User: A tyrosine sits in a helix of the polymerase beta nucleotidyltransferase domain-containing protein, amid a site of mixed hydrophobic and charged residues. How does this 73-residue minibinder meet that surface?

Target: MGEGQNKEILKKIISFKKKIKNKYSIERMILFGSAARTNFQDFNDIDLIIVTRKKHKRLKFLPKLYHEWHIKQKINFPVDFISFDSEAFEKLIGEVSIASQALKEGIEI

Starting binder: MSEEEEELKEELIKRMLKRLIIVFLEENGYIEFPSRDMSLDELFKLLKKIDTEEAREMLRDVVDFYEALLKSQ

Predicted complex (target, then binder):
């Protein structure tokens, strides 16, 4: 997990964001969890919050993100996605929640 | 496929399935949205307790998705 490895996974996350932003109404993408907290020094997975402009069904949406990450982009690294529409995200960041914690500790991609 | 590659694939599939089960539970009101840190053990206990046609369909879909990923190799 040195600087070269940090650049490698971050480049993949940026490429991933670019692709899904073109296909979906993505407003924000926030990296959180150990990768964010440790600035890529100590992590076993990537945790991403995906905020869409429009409402969506998560059971229909998240499989498409996993397909893009693992199959199309061929990123062989564990990932976890938590998605919100913009309205839900704004409400939850005003509360004690996973969303508000992610904004405190996270890295906006 | 090497043992290392197979273990990585299992880990990737496991994390994806775990998230999808959580989302199923959230969307159907069995747990509060958003949830992050739940073990697979906790999730299976909830699914077993629910024992509805919807939960059984979710489990079937999970199995089908897993099989499709294995074939895509």
């Amino acid at each position: 997990m040195g600087e070269g490895q940090n650049k490698e996974i971050l480049k993949k996350i940026i490429s991933f964001k670019k692709k899904i932003k073109n296909k979906y109404s993505i407003e924000r993408m926030i990296l959180f969890g150990s990768a964010a907290r440790t600035n890529f020094q100590d992590f076993n997975d990537i945790d991403l919050i995906i905020v869409t402009r429009k409402k969506h069904k998560r059971l229909k949406f998240l499989p498409k993100l996993y397909h893009e990450w693992h199959i199309k982009q061929k990123i062989n690294f564990p990932v976890d996605f938590i998605s919100f529409d913009s309205e839900a995200f704004e409400k939850l960041i005003g509360e004690v929640s996973i969303a508000s914690q992610a904004l405190k500790e996270g890295i906006e991609i | 496929m090497s043992e290392e590659e197979e273990e990585l694939k299992e880990e990737l599939i496991k994390r994806m399935l775990k998230r999808l089960i959580i989302v199923f539970l959230e969307e159907n009101g069995y747990i509060e949205f958003p949830s992050r840190d739940m073990s697979l053990d906790e999730l299976f206990k909830l699914l077993k307790k629910i024992d509805t046609e919807e939960a059984r369909e979710m489990l079937r879909d999970v199995v089908d998705f897993y099989e499709a990923l294995l074939k895509s190799q």

Advisor: The structures and every shift in binding discussed here come from computation, with nothing measured. The binder's first helix makes most of the contacts. Its L12, M16 and L20 lie against target residues including P78, the tyrosine Y66 and P63, while its R15 and R19 form salt bridges with target D45 and D80. A loop and helix 3 also reach the target. Each variant is made from the template, meaning the best design so far.

User: What does D61H do in the binder's third helix?

Advisor: D61H leaves predicted affinity about where it was. Neither the aspartate nor the histidine holds a steady contact with the target, so removing the charge appears to matter little in this setting. The starting design remains the template.

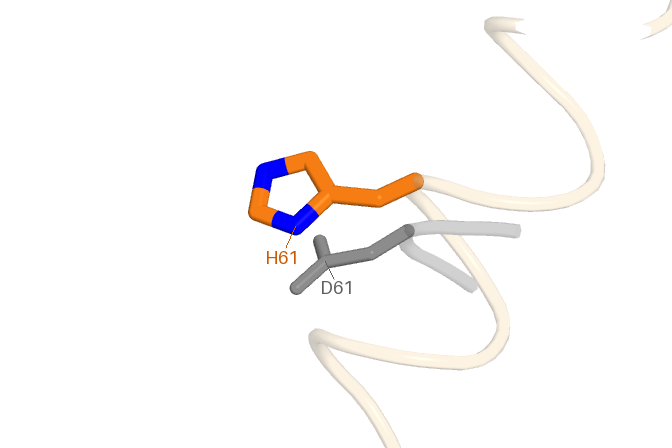
The D61H change, with the old side chain in gray and the new one in orange; target residues, blue in close-ups, are too distant to appear here. Only one of the repeated predictions is pictured each time, with dashes for its possible hydrogen bonds; the description keeps to bonds found in a majority of the models.

User: And L20W, in helix 1?

Advisor: L20W is predicted to destabilize the complex greatly. The leucine rests on target P63, and tryptophan spreads onto L62 and Y66 as well. Although binder R36 gains a salt bridge with target D80, binder R19 leaves Y66, and binder E27 and F33 lose contacts with target R58. The bulky ring probably makes room for itself at its neighbors' expense.

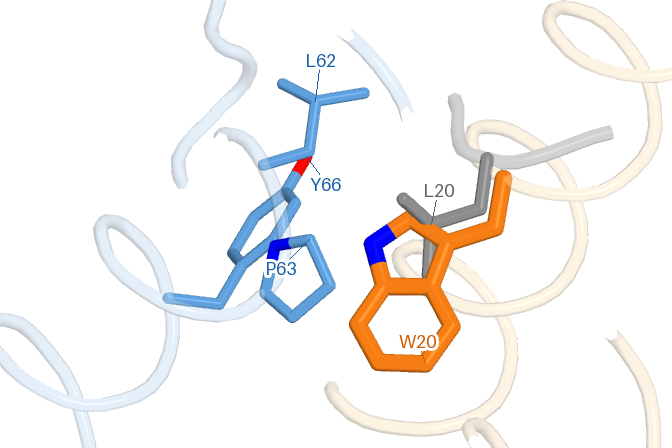
L20W beside target L62, P63 and Y66.

User: What about R15E/S35R?

Advisor: Predicted affinity falls sharply with R15E/S35R, and the binder can no longer be placed reliably. In the template, R15 of helix 1 lies against target P78 and pairs with D45, while loop residue S35 has no steady partner. A glutamate facing D45 could turn attraction into repulsion, though the two changes are not separated.

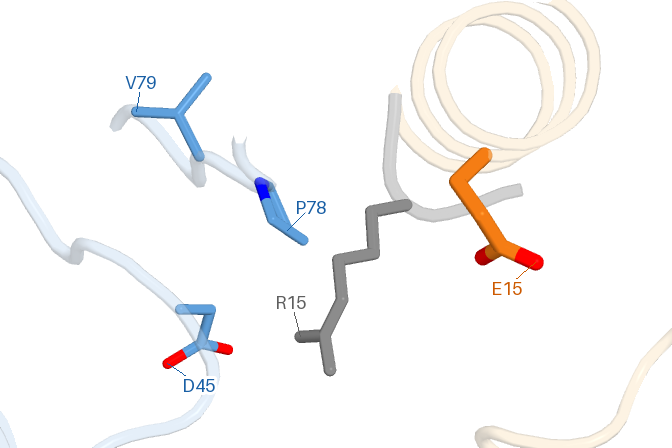
R15E with target D45, P78 and V79.

User: How does M16F fare?

Advisor: M16F is predicted to stabilize the complex substantially, and this variant becomes the template. Methionine at this helix 1 position contacts target Y66, whereas phenylalanine reaches both Y66 and P63. A flat, rigid ring plausibly suits the tyrosine and proline surfaces better than a flexible chain does.

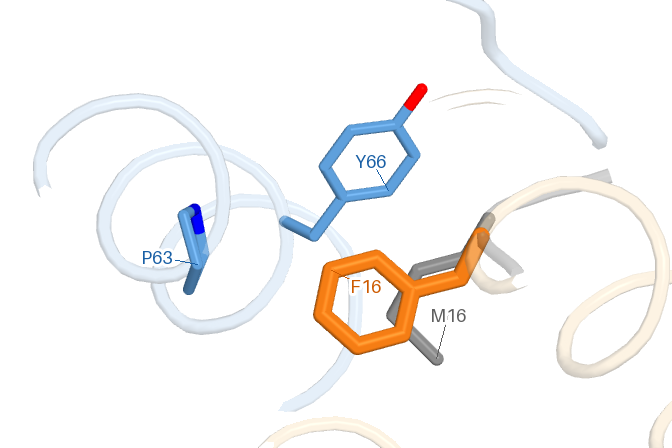
M16F next to target P63 and Y66.

User: With F16 in place, what does R19L do?

Advisor: R19L brings a large fall in predicted affinity. The arginine extends from helix 1 along target L62, Y66 and I82 and forms a salt bridge with D80. Leucine keeps only Y66, and the binder also loses contacts with target R58 and L59. The position seems to need reach and a positive tip, and leucine offers neither.

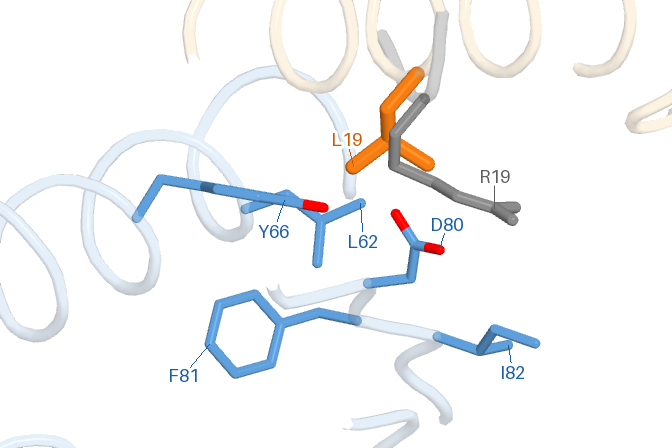
R19L among target L62, Y66, D80, F81 and I82.

User: What happens with F65S/A68E in helix 3?

Advisor: F65S/A68E is predicted to destabilize the complex severely. Binder F65 covers target Y66 and H70, and binder A68 meets target I71, but neither replacement keeps a steady contact. Trading nonpolar side chains for polar ones probably loosens helix 3 from the target, with each change's share unknown.

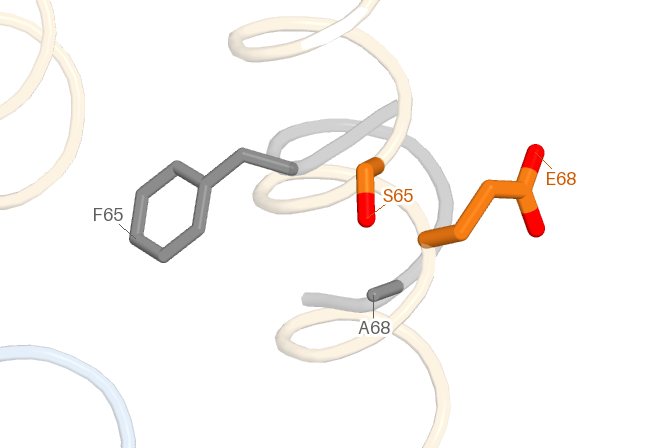
F65S/A68E, with the old binder superimposed on the new pose and no target residue near enough to draw.

User: Back in helix 1, what about L12H?

Advisor: With L12H, predicted affinity falls steeply. Leucine sits against target H70 and P78. Histidine keeps both, adds N76 and F77, and forms a hydrogen bond to H70, while the binder loses packing elsewhere on target L59, I82 and L92. Taking a polar ring out of water may cost more than the hydrogen bond repays.

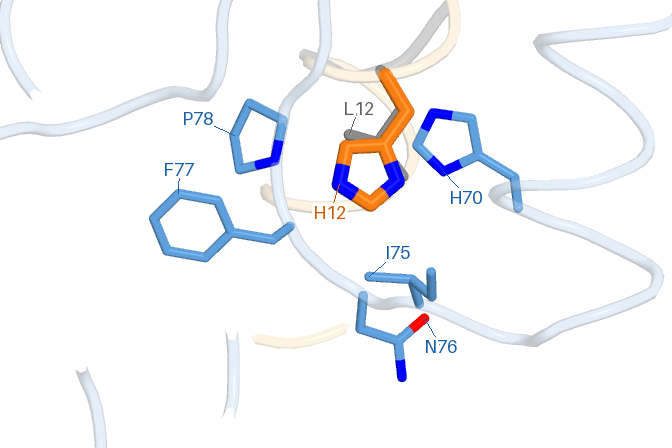
L12H with target H70, N76, F77 and P78.

User: What is the effect of E11D?

Advisor: E11D is predicted to destabilize the complex markedly. Both acids only graze target P78 from helix 1, and a distant salt bridge between binder E54 and target K57 disappears. The local contacts do not explain so large an effect, though aspartate's weaker tendency to form helices may contribute.

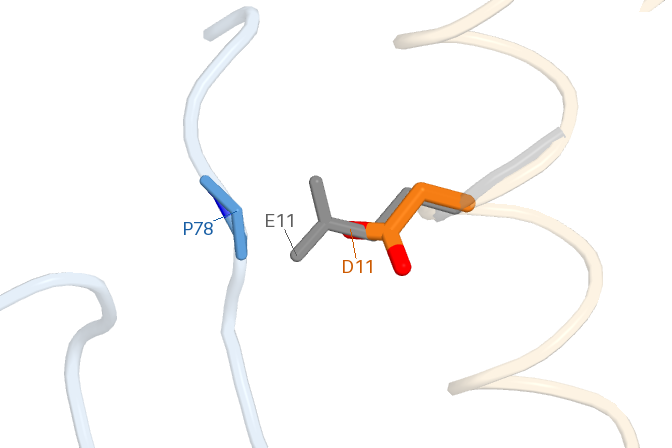
E11D near target P78.

User: And E57W, in the binder's helix 3?

Advisor: Predicted affinity falls a long way with E57W. The glutamate pairs with target K60, whereas tryptophan finds no lasting partner. Binder L20 also leaves target L59, and binder E27 loses its salt bridge and packing with target R58. Opposite a lysine, complementary charge appears more useful than a large nonpolar surface.

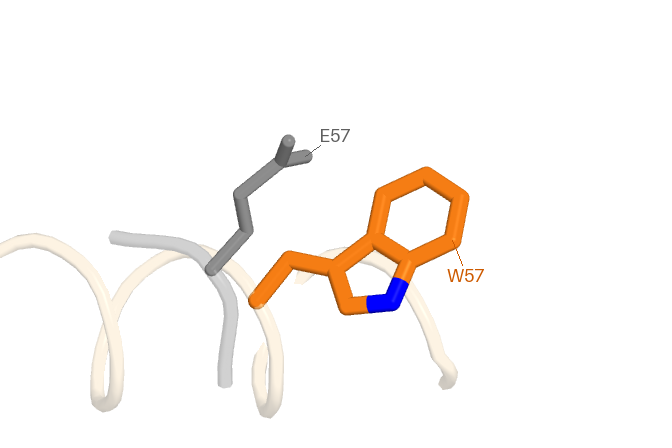
E57W, with the old binder overlaid on the new pose and no target residue within drawing range.

User: How does L20F/F33P compare with the template?

Advisor: L20F/F33P is predicted to destabilize the complex strongly. Phenylalanine at binder position 20 meets target L59 and P63, just as leucine does. In the loop, proline gives up F33's contacts with target R58 and F84, and neighboring P34 leaves target L92. That points to the loop change, but extra bulk at position 20 could also hurt.

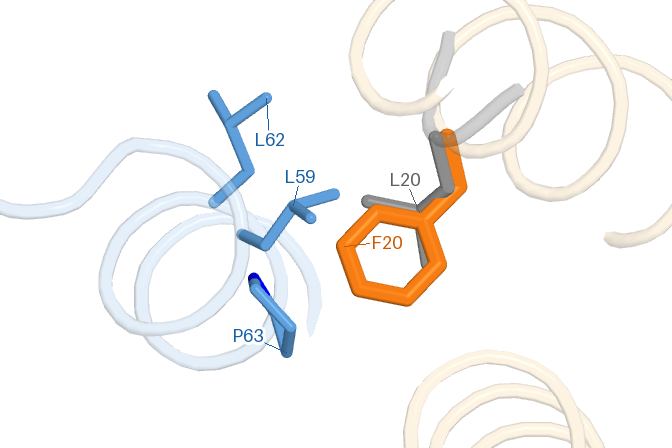
The L20F change with target L59, L62 and P63.

User: What does L8M/E57D do?

Advisor: L8M/E57D lowers predicted affinity. In helix 1, binder residue 8 moves from target N76 to P78. In helix 3, the shorter aspartate only brushes target K60, without glutamate's salt bridge. Charge may therefore need enough reach to be useful, although the methionine could share responsibility.

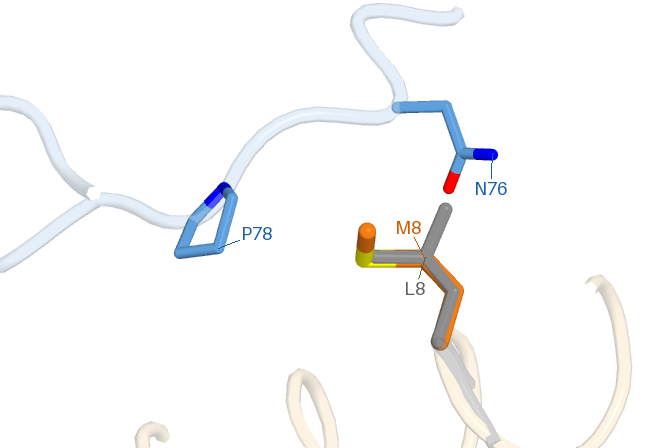
The L8M change beside target N76 and P78.

User: What about P34V in the loop?

Advisor: P34V makes no appreciable difference to predicted affinity, so the template keeps proline. Proline lies against target F84, L92 and I98, while valine has no consistent contact, and some binder contacts with target R58 go too. Meanwhile, binder R36 pairs with target D80 and binder F65 reaches target I71, which may offset the losses.

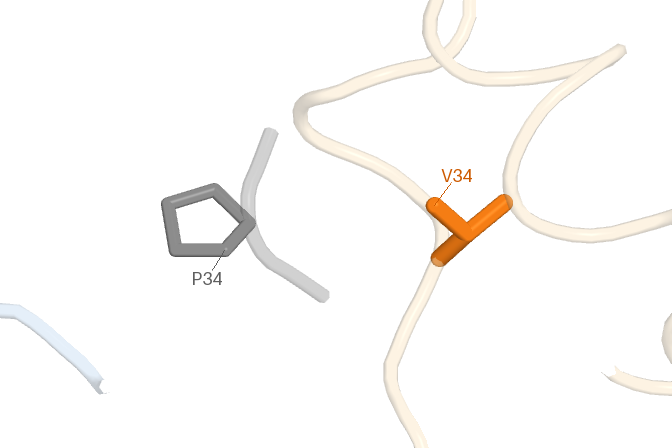
P34V, with the old binder aligned to the new pose and no target residue close enough to show.

User: How does L12G/F16W turn out?

Advisor: L12G/F16W is predicted to destabilize the complex. Glycine scarcely reaches target H70 and P78, which leucine covers. Tryptophan keeps target Y66 but trades P63 for H67 and H70. Binder E5 and K9 gain backbone hydrogen bonds to target N76, apparently too little compensation. Glycine removes packing and tends to loosen helices, but the pairing leaves tryptophan's own effect unknown.

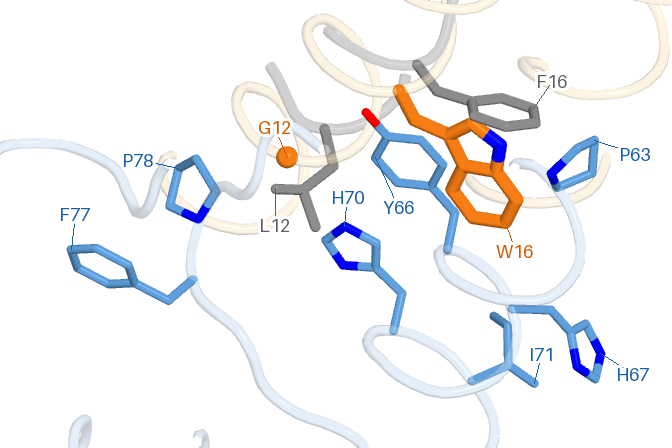
L12G/F16W with target residues including P63, Y66, H67, H70 and P78.

User: What does R19M do?

Advisor: Predicted affinity falls heavily with R19M, and no dependable bound arrangement emerges. Methionine is long and flexible, but it cannot replace arginine's salt bridge with target D80. Together with R19L, this suggests that hydrophobic contact alone is insufficient at this binder position.

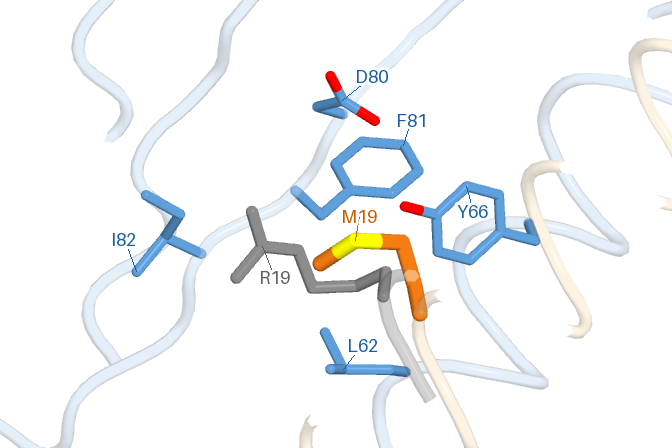
R19M with target L62, Y66, D80, F81 and I82.

User: And L69V, toward the end of helix 3?

Advisor: L69V is predicted to destabilize the complex considerably. Leucine reaches target I71, while valine has no stable contact. Binder L20 and E54 also come away from target L59, and E54 loses its salt bridge with target K57. Valine may be too short here, and its branching near the backbone is less suited to a helix.

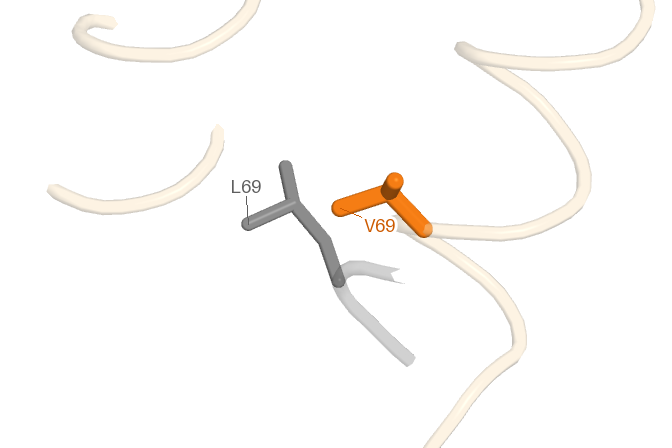
L69V, with the old binder placed over the new pose and no target residue near enough to include.

User: What comes of L12F/L20M?

Advisor: Predicted affinity rises with L12F/L20M, and both changes join F16 in the template. Binder F12 keeps target H70 and P78 and adds N76 and F77, while M20 retains leucine's contacts with target L59 and P63. Elsewhere, binder D61 gains a salt bridge with target K60, though binder E27 loses its hydrogen bond to the backbone of target R58, among other shifts. Phenylalanine touches the same residues as the histidine of L12H, so a nonpolar ring may suit that patch better. Neither change appears alone, however, so the credit belongs to the pair.

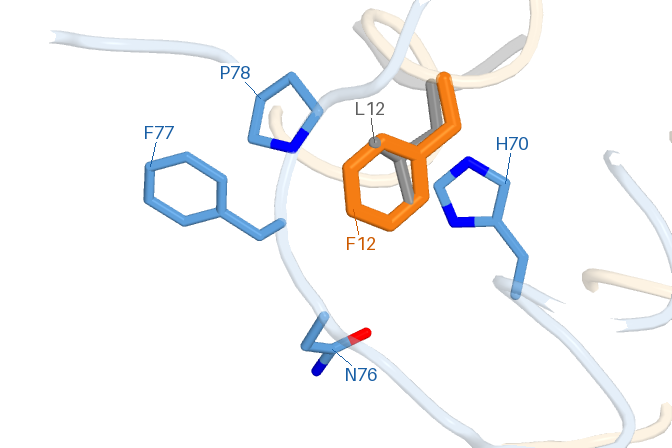
The L12F change against target H70, N76, F77 and P78.

User: On that template, what does S72L do?

Advisor: S72L causes a steep fall in predicted affinity. The serine, at the tip of helix 3, lightly touches target I71 and K74, and leucine settles on neither. Farther away, binder R19, E26 and P34 lose contacts with target I82, R58 and L92, respectively. The binder may shift as a whole, but the local contacts give no clear cause.

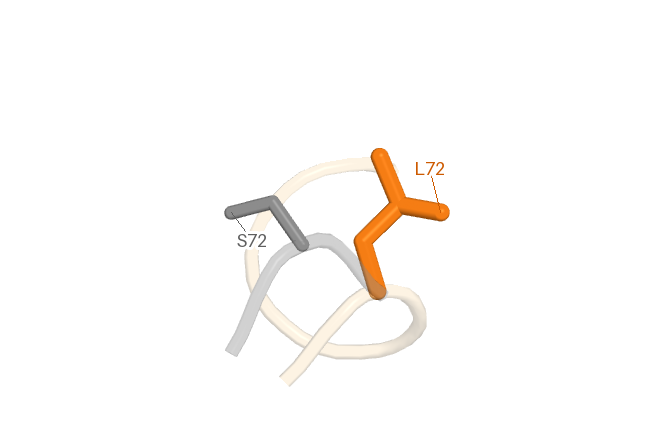
S72L, with the old binder superimposed on the new pose and the target too distant to draw.

User: Which design is best overall?

Advisor: The variant carrying L12F/M16F/L20M, whose predicted affinity is far above the starting design's and whose interface is modelled with confidence.

Its sequence: MSEEEEELKEEFIKRFLKRMIIVFLEENGYIEFPSRDMSLDELFKLLKKIDTEEAREMLRDVVDFYEALLKSQ

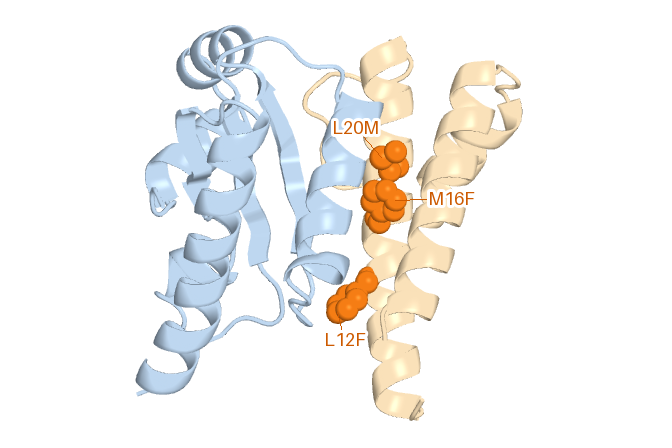
The whole final complex, with the target in pale blue, the binder in pale orange and the side chains of L12F/M16F/L20M as orange spheres.

User: So what does this target want from a binder?

Advisor: The predictions favor a first helix that combines hydrophobic packing with well-placed arginines. Phenylalanine at binder position 16, against target P63 and Y66, has the clearest support. Binder F12, on the target patch from H70 to P78, is favored together with a flexible M20 on target L59 and P63. Arginine is preferred at binder position 19, facing target D80, and probably at 15, facing target D45.

Around that helix, the models favor keeping binder F33 against target R58 and F84, glutamate at binder position 57 within reach of target K60, and the nonpolar F65 and L69 in helix 3. The evidence for F33 and F65 comes only from paired changes.

They disfavor tryptophan at binder positions 20 and 57, histidine and perhaps glycine at 12, and leucine or methionine at 19. Even modest changes at the margins, such as E11D, L69V and S72L, carry large predicted costs. As L20W and L12H suggest, touching more target residues is not enough when a side chain's size or polarity fits the site poorly.